The starting design was an antibody Fv modelled against a largely helical face of the acid stress chaperone HdeB from Ancylobacter defluvii.

Target sequence: MKYAVAVVAFVLSASPVMADKWDLSTMTCKQFIDSDKSTIGIILSWLDAYYKDEDAPPVIDTDKFVQNAEKLGAYCAINPQIGLITATDSLFGSE

Starting design: VH: EVQLQQSGAEVVRSGASVKLSCTASGFTLTNYALHWVKQRPEKGLEWIGWIFGTDETKYVPKFQGKATMTADTSSNTAYLQLSSLTSEDTAVYYCNAQRYLYGELFDYWGQGTLVTVSA VL: DIVMTQSQKFMSTSVGDRVSITCKASQNIDNFLAWYQQKPGQSPKLMIYSASTRHTGVPDRFTGSGSGTDFTLTISNMQSEDLADYFCQQYSNSIFTFGAGTKLELK

Structure prediction before any mutation:
Amino acid sequence: MKYAVAVVAFVLSASPVMADKWDLSTMTCKQFIDSDKSTIGIILSWLDAYYKDEDAPPVIDTDKFVQNAEKLGAYCAINPQIGLITATDSLFGSE
Amino acid sequence: EVQLQQSGAEVVRSGASVKLSCTASGFTLTNYALHWVKQRPEKGLEWIGWIFGTDETKYVPKFQGKATMTADTSSNTAYLQLSSLTSEDTAVYYCNAQRYLYGELFDYWGQGTLVTVSA
Amino acid sequence: DIVMTQSQKFMSTSVGDRVSITCKASQNIDNFLAWYQQKPGQSPKLMIYSASTRHTGVPDRFTGSGSGTDFTLTISNMQSEDLADYFCQQYSNSIFTFGAGTKLELK
């Protein structure tokens, strides 16, 4: 079938996953809540660890994880213009 | 299963105060921003403000001093108190909450509460 | 406050038509724009957020477009159940504001 073999291959090379570095200090709340599900999950998992005490046991409390994820999403929705880390420091930062 | 249930209609005298309630089921209200919206008959929607948790609030300037938003975790209920009522306060008042769960937005509205201010 | 202007208060339309409702912000709000639908006696319903993202369950005939200060909600192949008031709303900061609304009516 001749019409099916013409391939435009310039920008459509594979799901364009490149090795990425994410600097969360430059991410806004809007960028965070507009991210795809897998990106949100990665960031939330990292943030969960980032705000633990250094001597905390290696335990993930899934109920708290979900509560914190929803709280962060809600906070970012009313503050879309602020940085993500500003939001997480406000919600989860400790002295 | 998720609902915002608002208190019933109110008829109140000019100069009085009224306290409206909005009770959530299916989620913990104080983990989210709870918004209040005013709609006068044949008028548009006006955003009053939001409460996040039990004590973080933001009001549109014209509602500073008119509206007071509070929330109670144990009853899962948000409140809107309107003071020094005038005919301008006759309106339907809505509560609204938005949940963000892994990139999905869920938008919930209460059914509205009519407040009628009589002379 | 950021003023949101919907210049058309009423629009006459027919089933099957393509209808465009406009909204203008008094300053740049990037894409922090939502569209709400409201039918008589009902609460507002979120249709579009982030200027162009359809809320879950909203039919494909609803399309949001624009950024900055000028925004459009387009309804292709208008249906009788789409007759309603439509409000734009900005959320670019912590104080939200609505446009005055546009009511769709049958010709």
């Amino acid at each position: 079938m001749k019409y099916a073999v013409a391939v435009v291959a310039f920008v459509l090379s594979a799901s364009p996953v490149m090795a990425d570095k994410w600097d969360l200090s430059t991410m806004t709340c809007k960028q965070f809540i507009d991210s795809d599900k897998s990106t949100i999950g990665i960031i939330l998992s990292w943030l969960d660890a980032y705000y633990k005490d250094e001597d905390a046991p290696p335990v993930i409390d899934t109920d708290k994880f979900v509560q914190n994820a929803e709280k962060l999403g809600a906070y970012c929705a009313i503050n879309p213009q602020i940085g993500l880390i500003t939001a997480t420091d406000s919600l989860f930062g400790s002295e | 299963e998720v609902q915002l249930q608002q208190s019933g209609a109110e008829v109140v005298r000019s100069g009085a105060s009224v306290k409206l309630s909005c009770t959530a089921s299916g989620f913990t209200l104080t983990n989210y921003a709870l918004h209040w919206v005013k709609q006068r008959p044949e008028k548009g929607l006006e955003w009053i403000g939001w409460i996040f948790g039990t004590d973080e609030t933001k009001y549109v300037p014209k509602f500073q001093g008119k509206a007071t938003m509070t929330a109670d975790t144990s009853s899962n209920t948000a409140y809107l108190q309107l003071s020094s009522l005038t005919s301008e306060d006759t309106a339907v008042y809505y509560c609204n909450a938005q949940r963000y769960l892994y990139g999905e937005l869920f938008d919930y509205w209460g059914q509205g509460t009519l407040v009628t201010v009589s002379a | 406050d950021i003023v949101m202007t919907q210049s058309q208060k009423f629009m006459s339309t027919s089933v099957g038509d393509r209808v465009s409702i406009t909204c203008k912000a008094s300053q740049n709000i990037d894409n922090f724009l939502a569209w709400y639908q409201q039918k008589p006696g009902q609460s507002p319903k979120l249709m579009i957020y982030s200027a162009s993202t359809r809320h879950t369950g909203v039919p494909d005939r609803f399309t949001g477009s624009g950024s900055g200060t000028d925004f459009t909600l387009t309804i292709s192949n208008m249906q009788s159940e789409d007759l309603a008031d439509y409000f734009c709303q900005q959320y670019s900061n912590s104080i939200f504001t609505f446009g005055a609304g546009t009511k769709l009516e049958l010709k």

Binder residues are labelled VH or VL and numbered sequentially along each chain. VH F52 lay against target K71, A74, Y75, I78 and L91, while VH A33, VH W50 and VL F96 gathered around target I78. CDR-H3 reached from target E70 to L44, and CDR-L1 met target K30. All structures and effects on binding described here came from computation, not experiment.

The first variant carried VH Y102F, at a CDR-H3 tyrosine resting against target K37 and L44. The prediction was that engagement with the target would be preserved. The phenylalanine kept target L44 and exchanged K37 for F65, suggesting that the hydroxyl was dispensable. The starting design was retained.

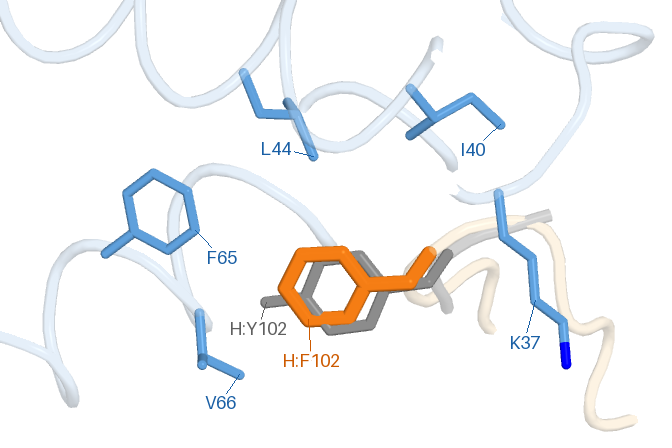
VH Y102F near target K37, L44 and F65, with the old side chain gray, the new one orange and target residues blue. The close-ups each come from a single predicted structure, whose polar contacts are dashed; the text follows the consensus of the predictions, so the two can differ.

VL N31D replaced a CDR-L1 asparagine hydrogen-bonded to target K30. This variant was predicted to bind about as favorably as the starting design and was not kept. The aspartate formed a salt bridge with target K30 but lay near the negative target D34, so attraction and repulsion may have cancelled.

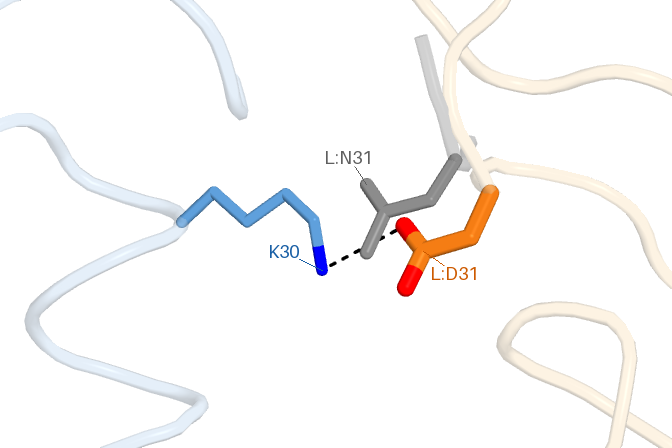
VL N31D beside target K30.

VH L101K and VL N93R changed a CDR-H3 leucine lying against target E70 and a CDR-L3 asparagine grazing target I78 and Q81. The pair greatly reduced predicted affinity and was dropped. No reliable pose emerged to explain the loss or assign it to either new positive charge.

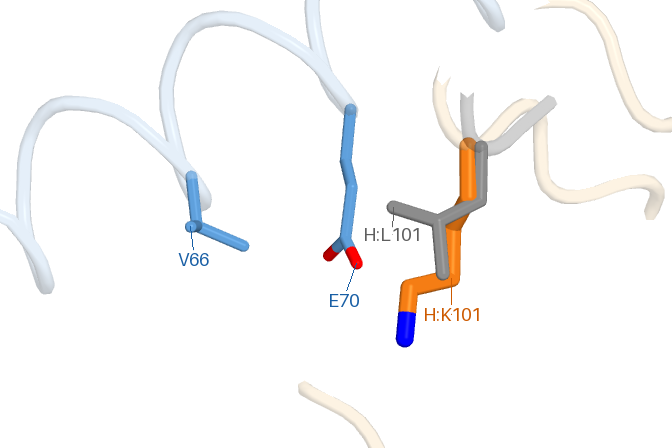
VH L101K near target V66 and E70.

The next variant combined VH R99T, at a CDR-H3 arginine salt-bridged to target E70, with VH Y102F and VL N31D, whose original residues touched target K37 and L44, and K30, respectively. Modelled binding rose sharply, making this the best design so far. VH T99 hydrogen-bonded to the backbone of target E70 and A74 and nestled against A74, while VH L101 gained target A69. VH F102 met target I40 and L44, and VL D31 again paired with target K30 near D34. Since the other substitutions had each been neutral alone, the threonine was the likeliest cause, perhaps because a short side chain let the loop settle against the helix.

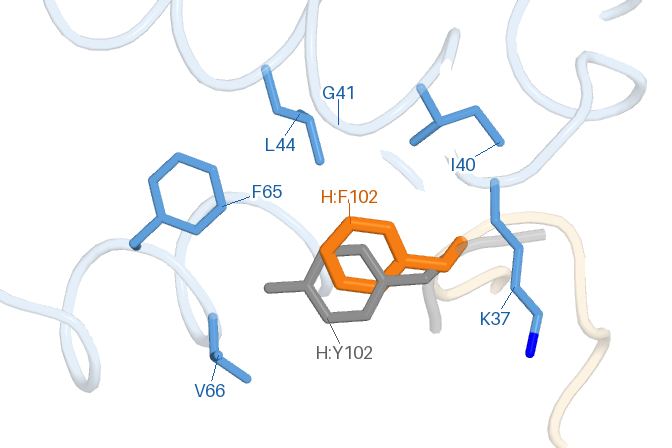
VH Y102F among target K37, I40, L44 and F65.

On this new background, VH E56F replaced a CDR-H2 glutamate that only brushed target Y75. With phenylalanine there, engagement was expected to be severely impaired, and the variant was discarded. The complex could not be placed with confidence, and the glutamate's marginal contact did not explain so large an effect.

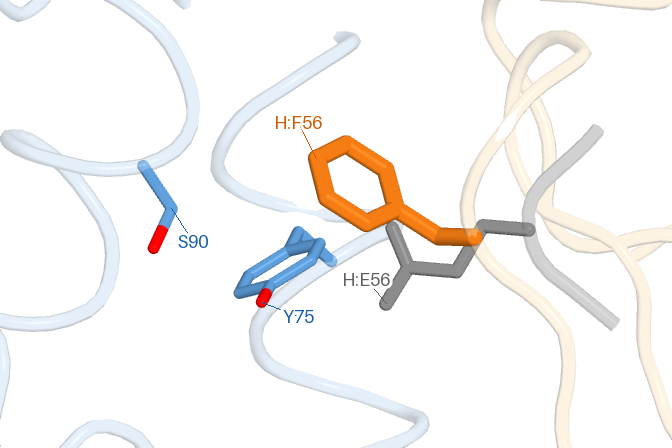
VH E56F near target Y75 and S90.

VH T99R restored arginine in place of the threonine bonded to the backbone of target E70 and A74. This variant was predicted to bind far less favorably than the best design so far. The salt bridge to target E70 returned and some contacts appeared elsewhere, but the backbone bonds vanished, VH L101 lost target A69, and VH F102 traded target I40 for F65. This reversal isolated the value of the threonine, which was retained. A close fit to the helix apparently mattered more than pairing charges at its surface.

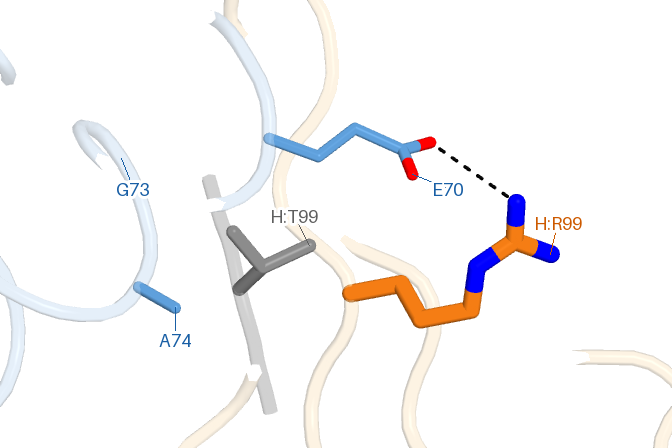
VH T99R beside target E70, G73 and A74.

VH A33L and VH W50K altered CDR-H1 and CDR-H2 residues touching target I78, while VL F32V removed a CDR-L1 ring lying against target K30 and P80. Together they reduced predicted affinity and were not kept. Both new VH residues still reached target I78, but VL F96 lost it, and VL V32 made no lasting contact. Lost aromatic packing was a plausible cause, though no substitution could be singled out.

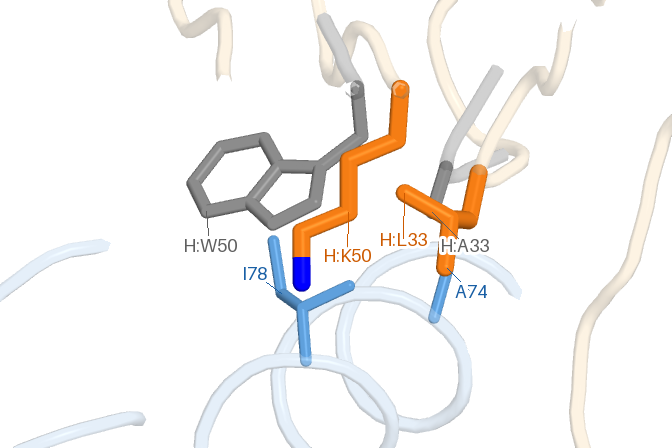
VH A33L and VH W50K near target A74 and I78.

Another variant joined VH F52Y, at the CDR-H2 ring spanning the target Y75 patch, with VH T99Q, at the threonine on the helix backbone, and VL S94F, at a CDR-L3 serine hydrogen-bonded to target N79 and the I78 backbone. Modelled binding dropped steeply, and the variant was set aside. Every substitution added bulk, so crowding was possible, but there was no dependable pose to confirm it.

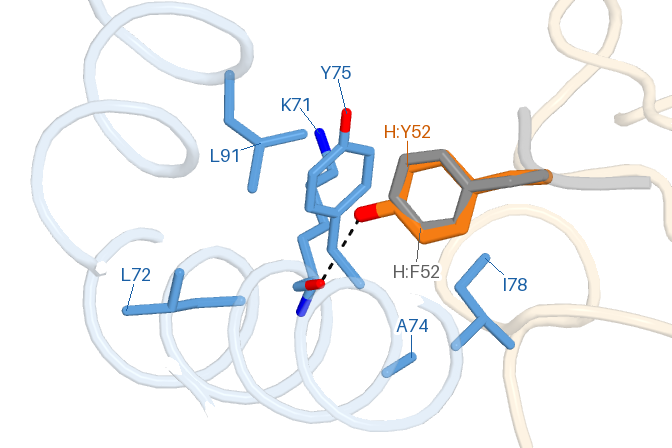
VH F52Y among target K71, A74, Y75, I78 and L91.

VH L101A shortened the leucine covering target A69 and E70. The prediction was that engagement would be greatly impaired, so leucine stayed. The alanine touched only target E70, and VH F102 shifted from target I40 toward F65 and A69. Farther off, VL D31 lost its salt bridge and VL F32 lost target P80. The leucine's bulk probably helped position the surrounding loops as well as supplying contact of its own.

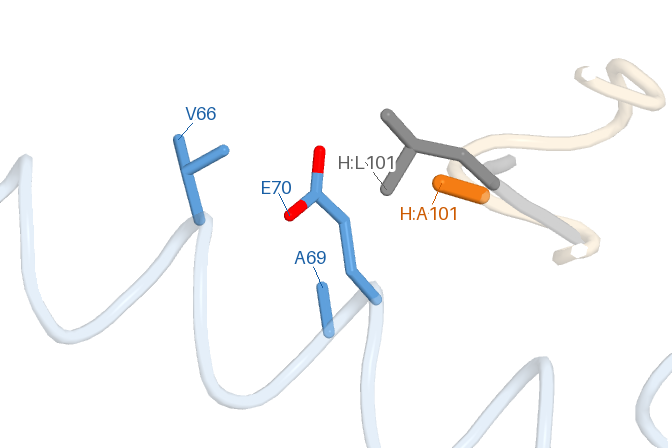
VH L101A near target V66, A69 and E70.

VH N31D placed a charge on a CDR-H1 residue resting against target K71. Its computed binding was less favorable than that of the best design so far, and it was dropped. Yet the aspartate gained a salt bridge to target K71 and a hydrogen bond to Q67. These contacts did not explain the decline; one possibility was that stripping water from the carboxylate cost more than they repaid.

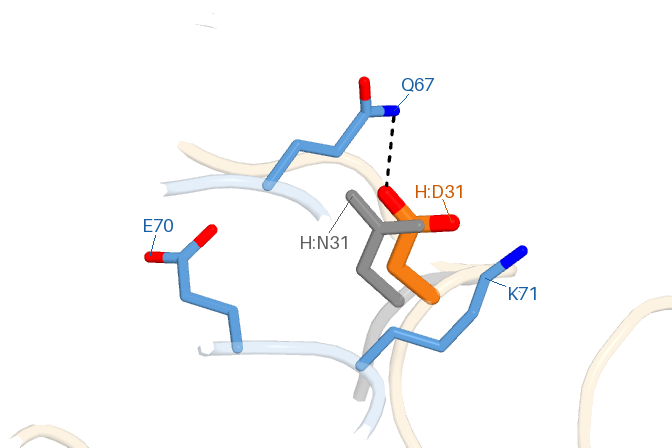
VH N31D near target Q67, E70 and K71.

VH N31S, VH Y32I and VL F32L changed that same asparagine, the adjacent tyrosine hydrogen-bonded to target E70, and the ring against target K30 and P80. The combination lowered computed affinity and was rejected. VH S31 only skimmed the helix, and VH I32 met target A74 instead of E70. VL L32 kept the ring's partners and added target Q81, but VL S92 lost its backbone hydrogen bond to that residue. Several small losses may have added up.

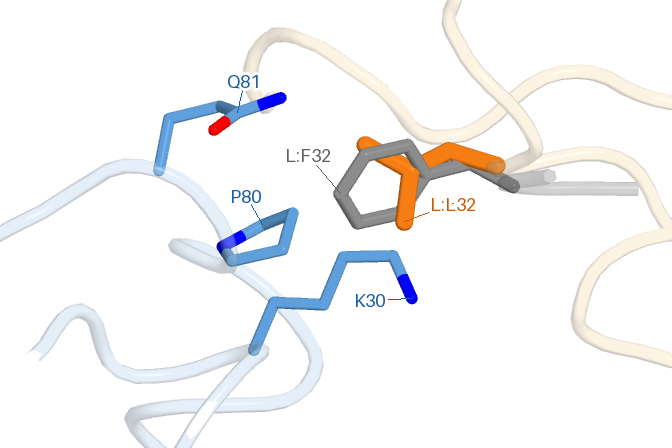
VL F32L beside target K30, P80 and Q81.

VH Y32V, VH F102Y and VL F96Y altered rings that touched target E70, I40 and L44, and I78, respectively. Binding fell in the model, and none was carried forward. VH V32 met target E70 and A74 without a hydrogen bond, VH Y102 exchanged target I40 for K37, and VL Y96 only grazed target A77 and I78. Looser packing on the target's isoleucines may have contributed, although the effects could not be separated.

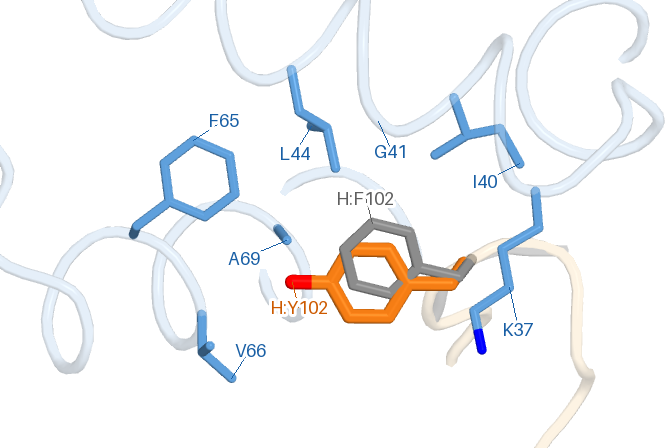
VH F102Y among target K37, I40, L44 and F65.

VH Y32L alone replaced the tyrosine that leaned on and hydrogen-bonded to target E70. Engagement was expected to be about the same, and the tyrosine remained. Leucine kept the packing without the hydrogen bond, suggesting that this bond contributed little.

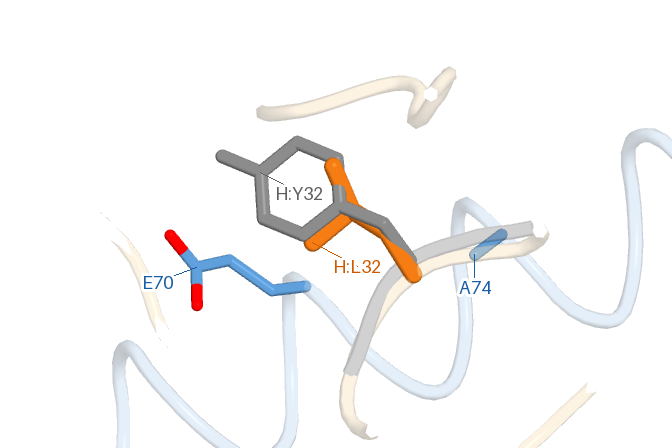
VH Y32L near target E70 and A74.

In CDR-L3, VL Y91L replaced a tyrosine in faint contact with target P80, and VL S94G removed the serine bonded to target I78 and N79. This variant was predicted to bind more favorably and became the best design so far. VL L91 had no persistent contact, and VL G94 only brushed target A77, I78 and P80. The salt bridge to target K30 passed from VL D31 to VL D30, VL F32 moved from target P80 to D34, VH T99 added packing against target E70, and VH A33 lost target I78. A smaller, more flexible loop may have allowed the binder to reseat, but neither substitution could be credited alone.

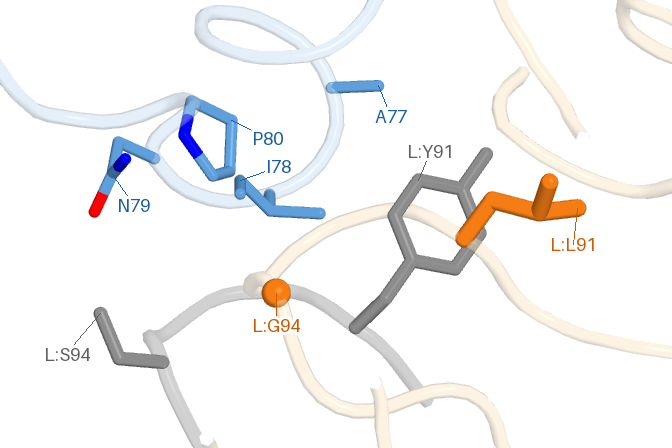
VL S94G and VL Y91L near target A77, I78, N79 and P80.

VH F106I changed a CDR-H3 residue with no sustained target contact. It enhanced predicted affinity and was added to the best design so far. The isoleucine made no sustained contact either, so the contacts did not explain the gain. An indirect effect on loop shape or on the pairing of VH with VL was possible.

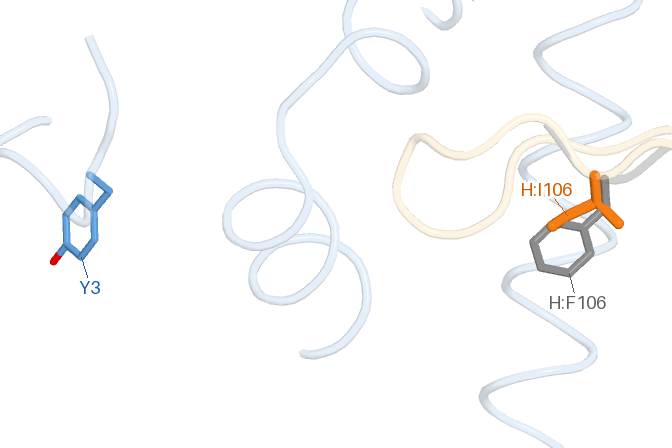
VH F106I shown with target Y3.

VL F32W enlarged the ring that now lay against target K30, I33 and D34. Modelled binding held about steady, and phenylalanine was retained. Tryptophan kept those partners, reached target P80 and hydrogen-bonded to D34. The site apparently had room for a larger ring but gained little from it.

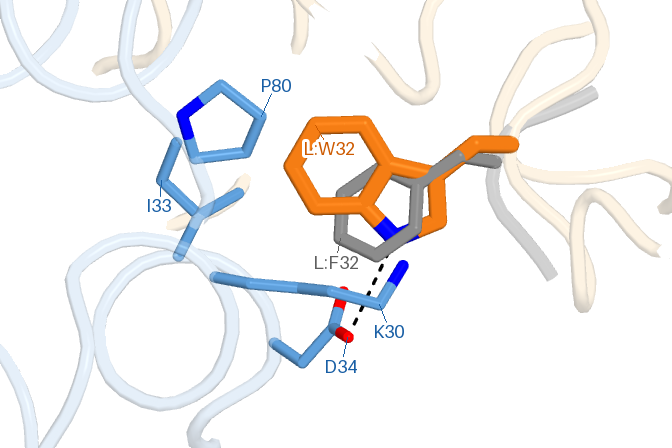
VL F32W among target K30, I33, D34 and P80.

The best design overall carried VH R99T, Y102F and F106I with VL N31D, Y91L and S94G. It was predicted to bind far better than the starting design, with a confidently modelled interface.

Final design: VH: EVQLQQSGAEVVRSGASVKLSCTASGFTLTNYALHWVKQRPEKGLEWIGWIFGTDETKYVPKFQGKATMTADTSSNTAYLQLSSLTSEDTAVYYCNAQTYLFGELIDYWGQGTLVTVSA VL: DIVMTQSQKFMSTSVGDRVSITCKASQNIDDFLAWYQQKPGQSPKLMIYSASTRHTGVPDRFTGSGSGTDFTLTISNMQSEDLADYFCQQLSNGIFTFGAGTKLELK

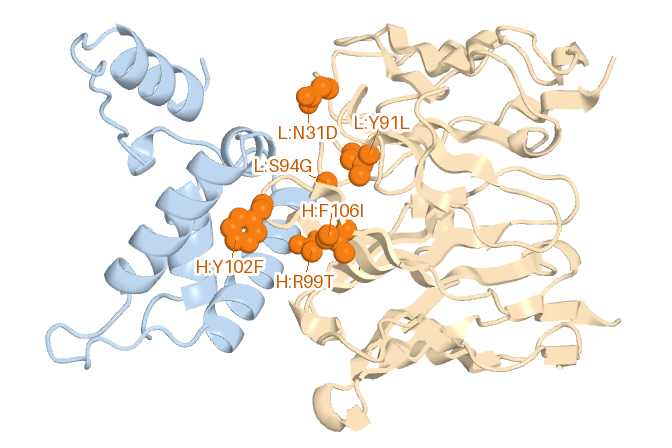
The final complex, with the target pale blue, the binder pale orange and side chains that differ from the start as orange spheres.

Against this target, the predictions favored a CDR-H3 fitted closely to the helices: a small, hydrogen-bonding threonine at VH 99 for the backbone of target E70 and A74, a bulky leucine at VH 101 over target A69 and E70, and an aromatic ring at VH 102 against target L44. The best design also kept VH F52 across the target Y75 patch, VH W50 and VL F96 on target I78, and an aromatic residue at VL 32 beside target K30, though setbacks at these positions came only from combined substitutions. Leucine served as well as tyrosine at VH 32. Smaller side chains were favored at VH 106 and, jointly, at VL 91 and 94, despite little direct contact.

The predictions disfavored arginine at VH 99, alanine at VH 101, phenylalanine at VH 56 and aspartate at VH 31. Although the target's surface offered many charges, no single substitution that added a salt bridge improved predicted binding, and close fit appeared to be the better guide.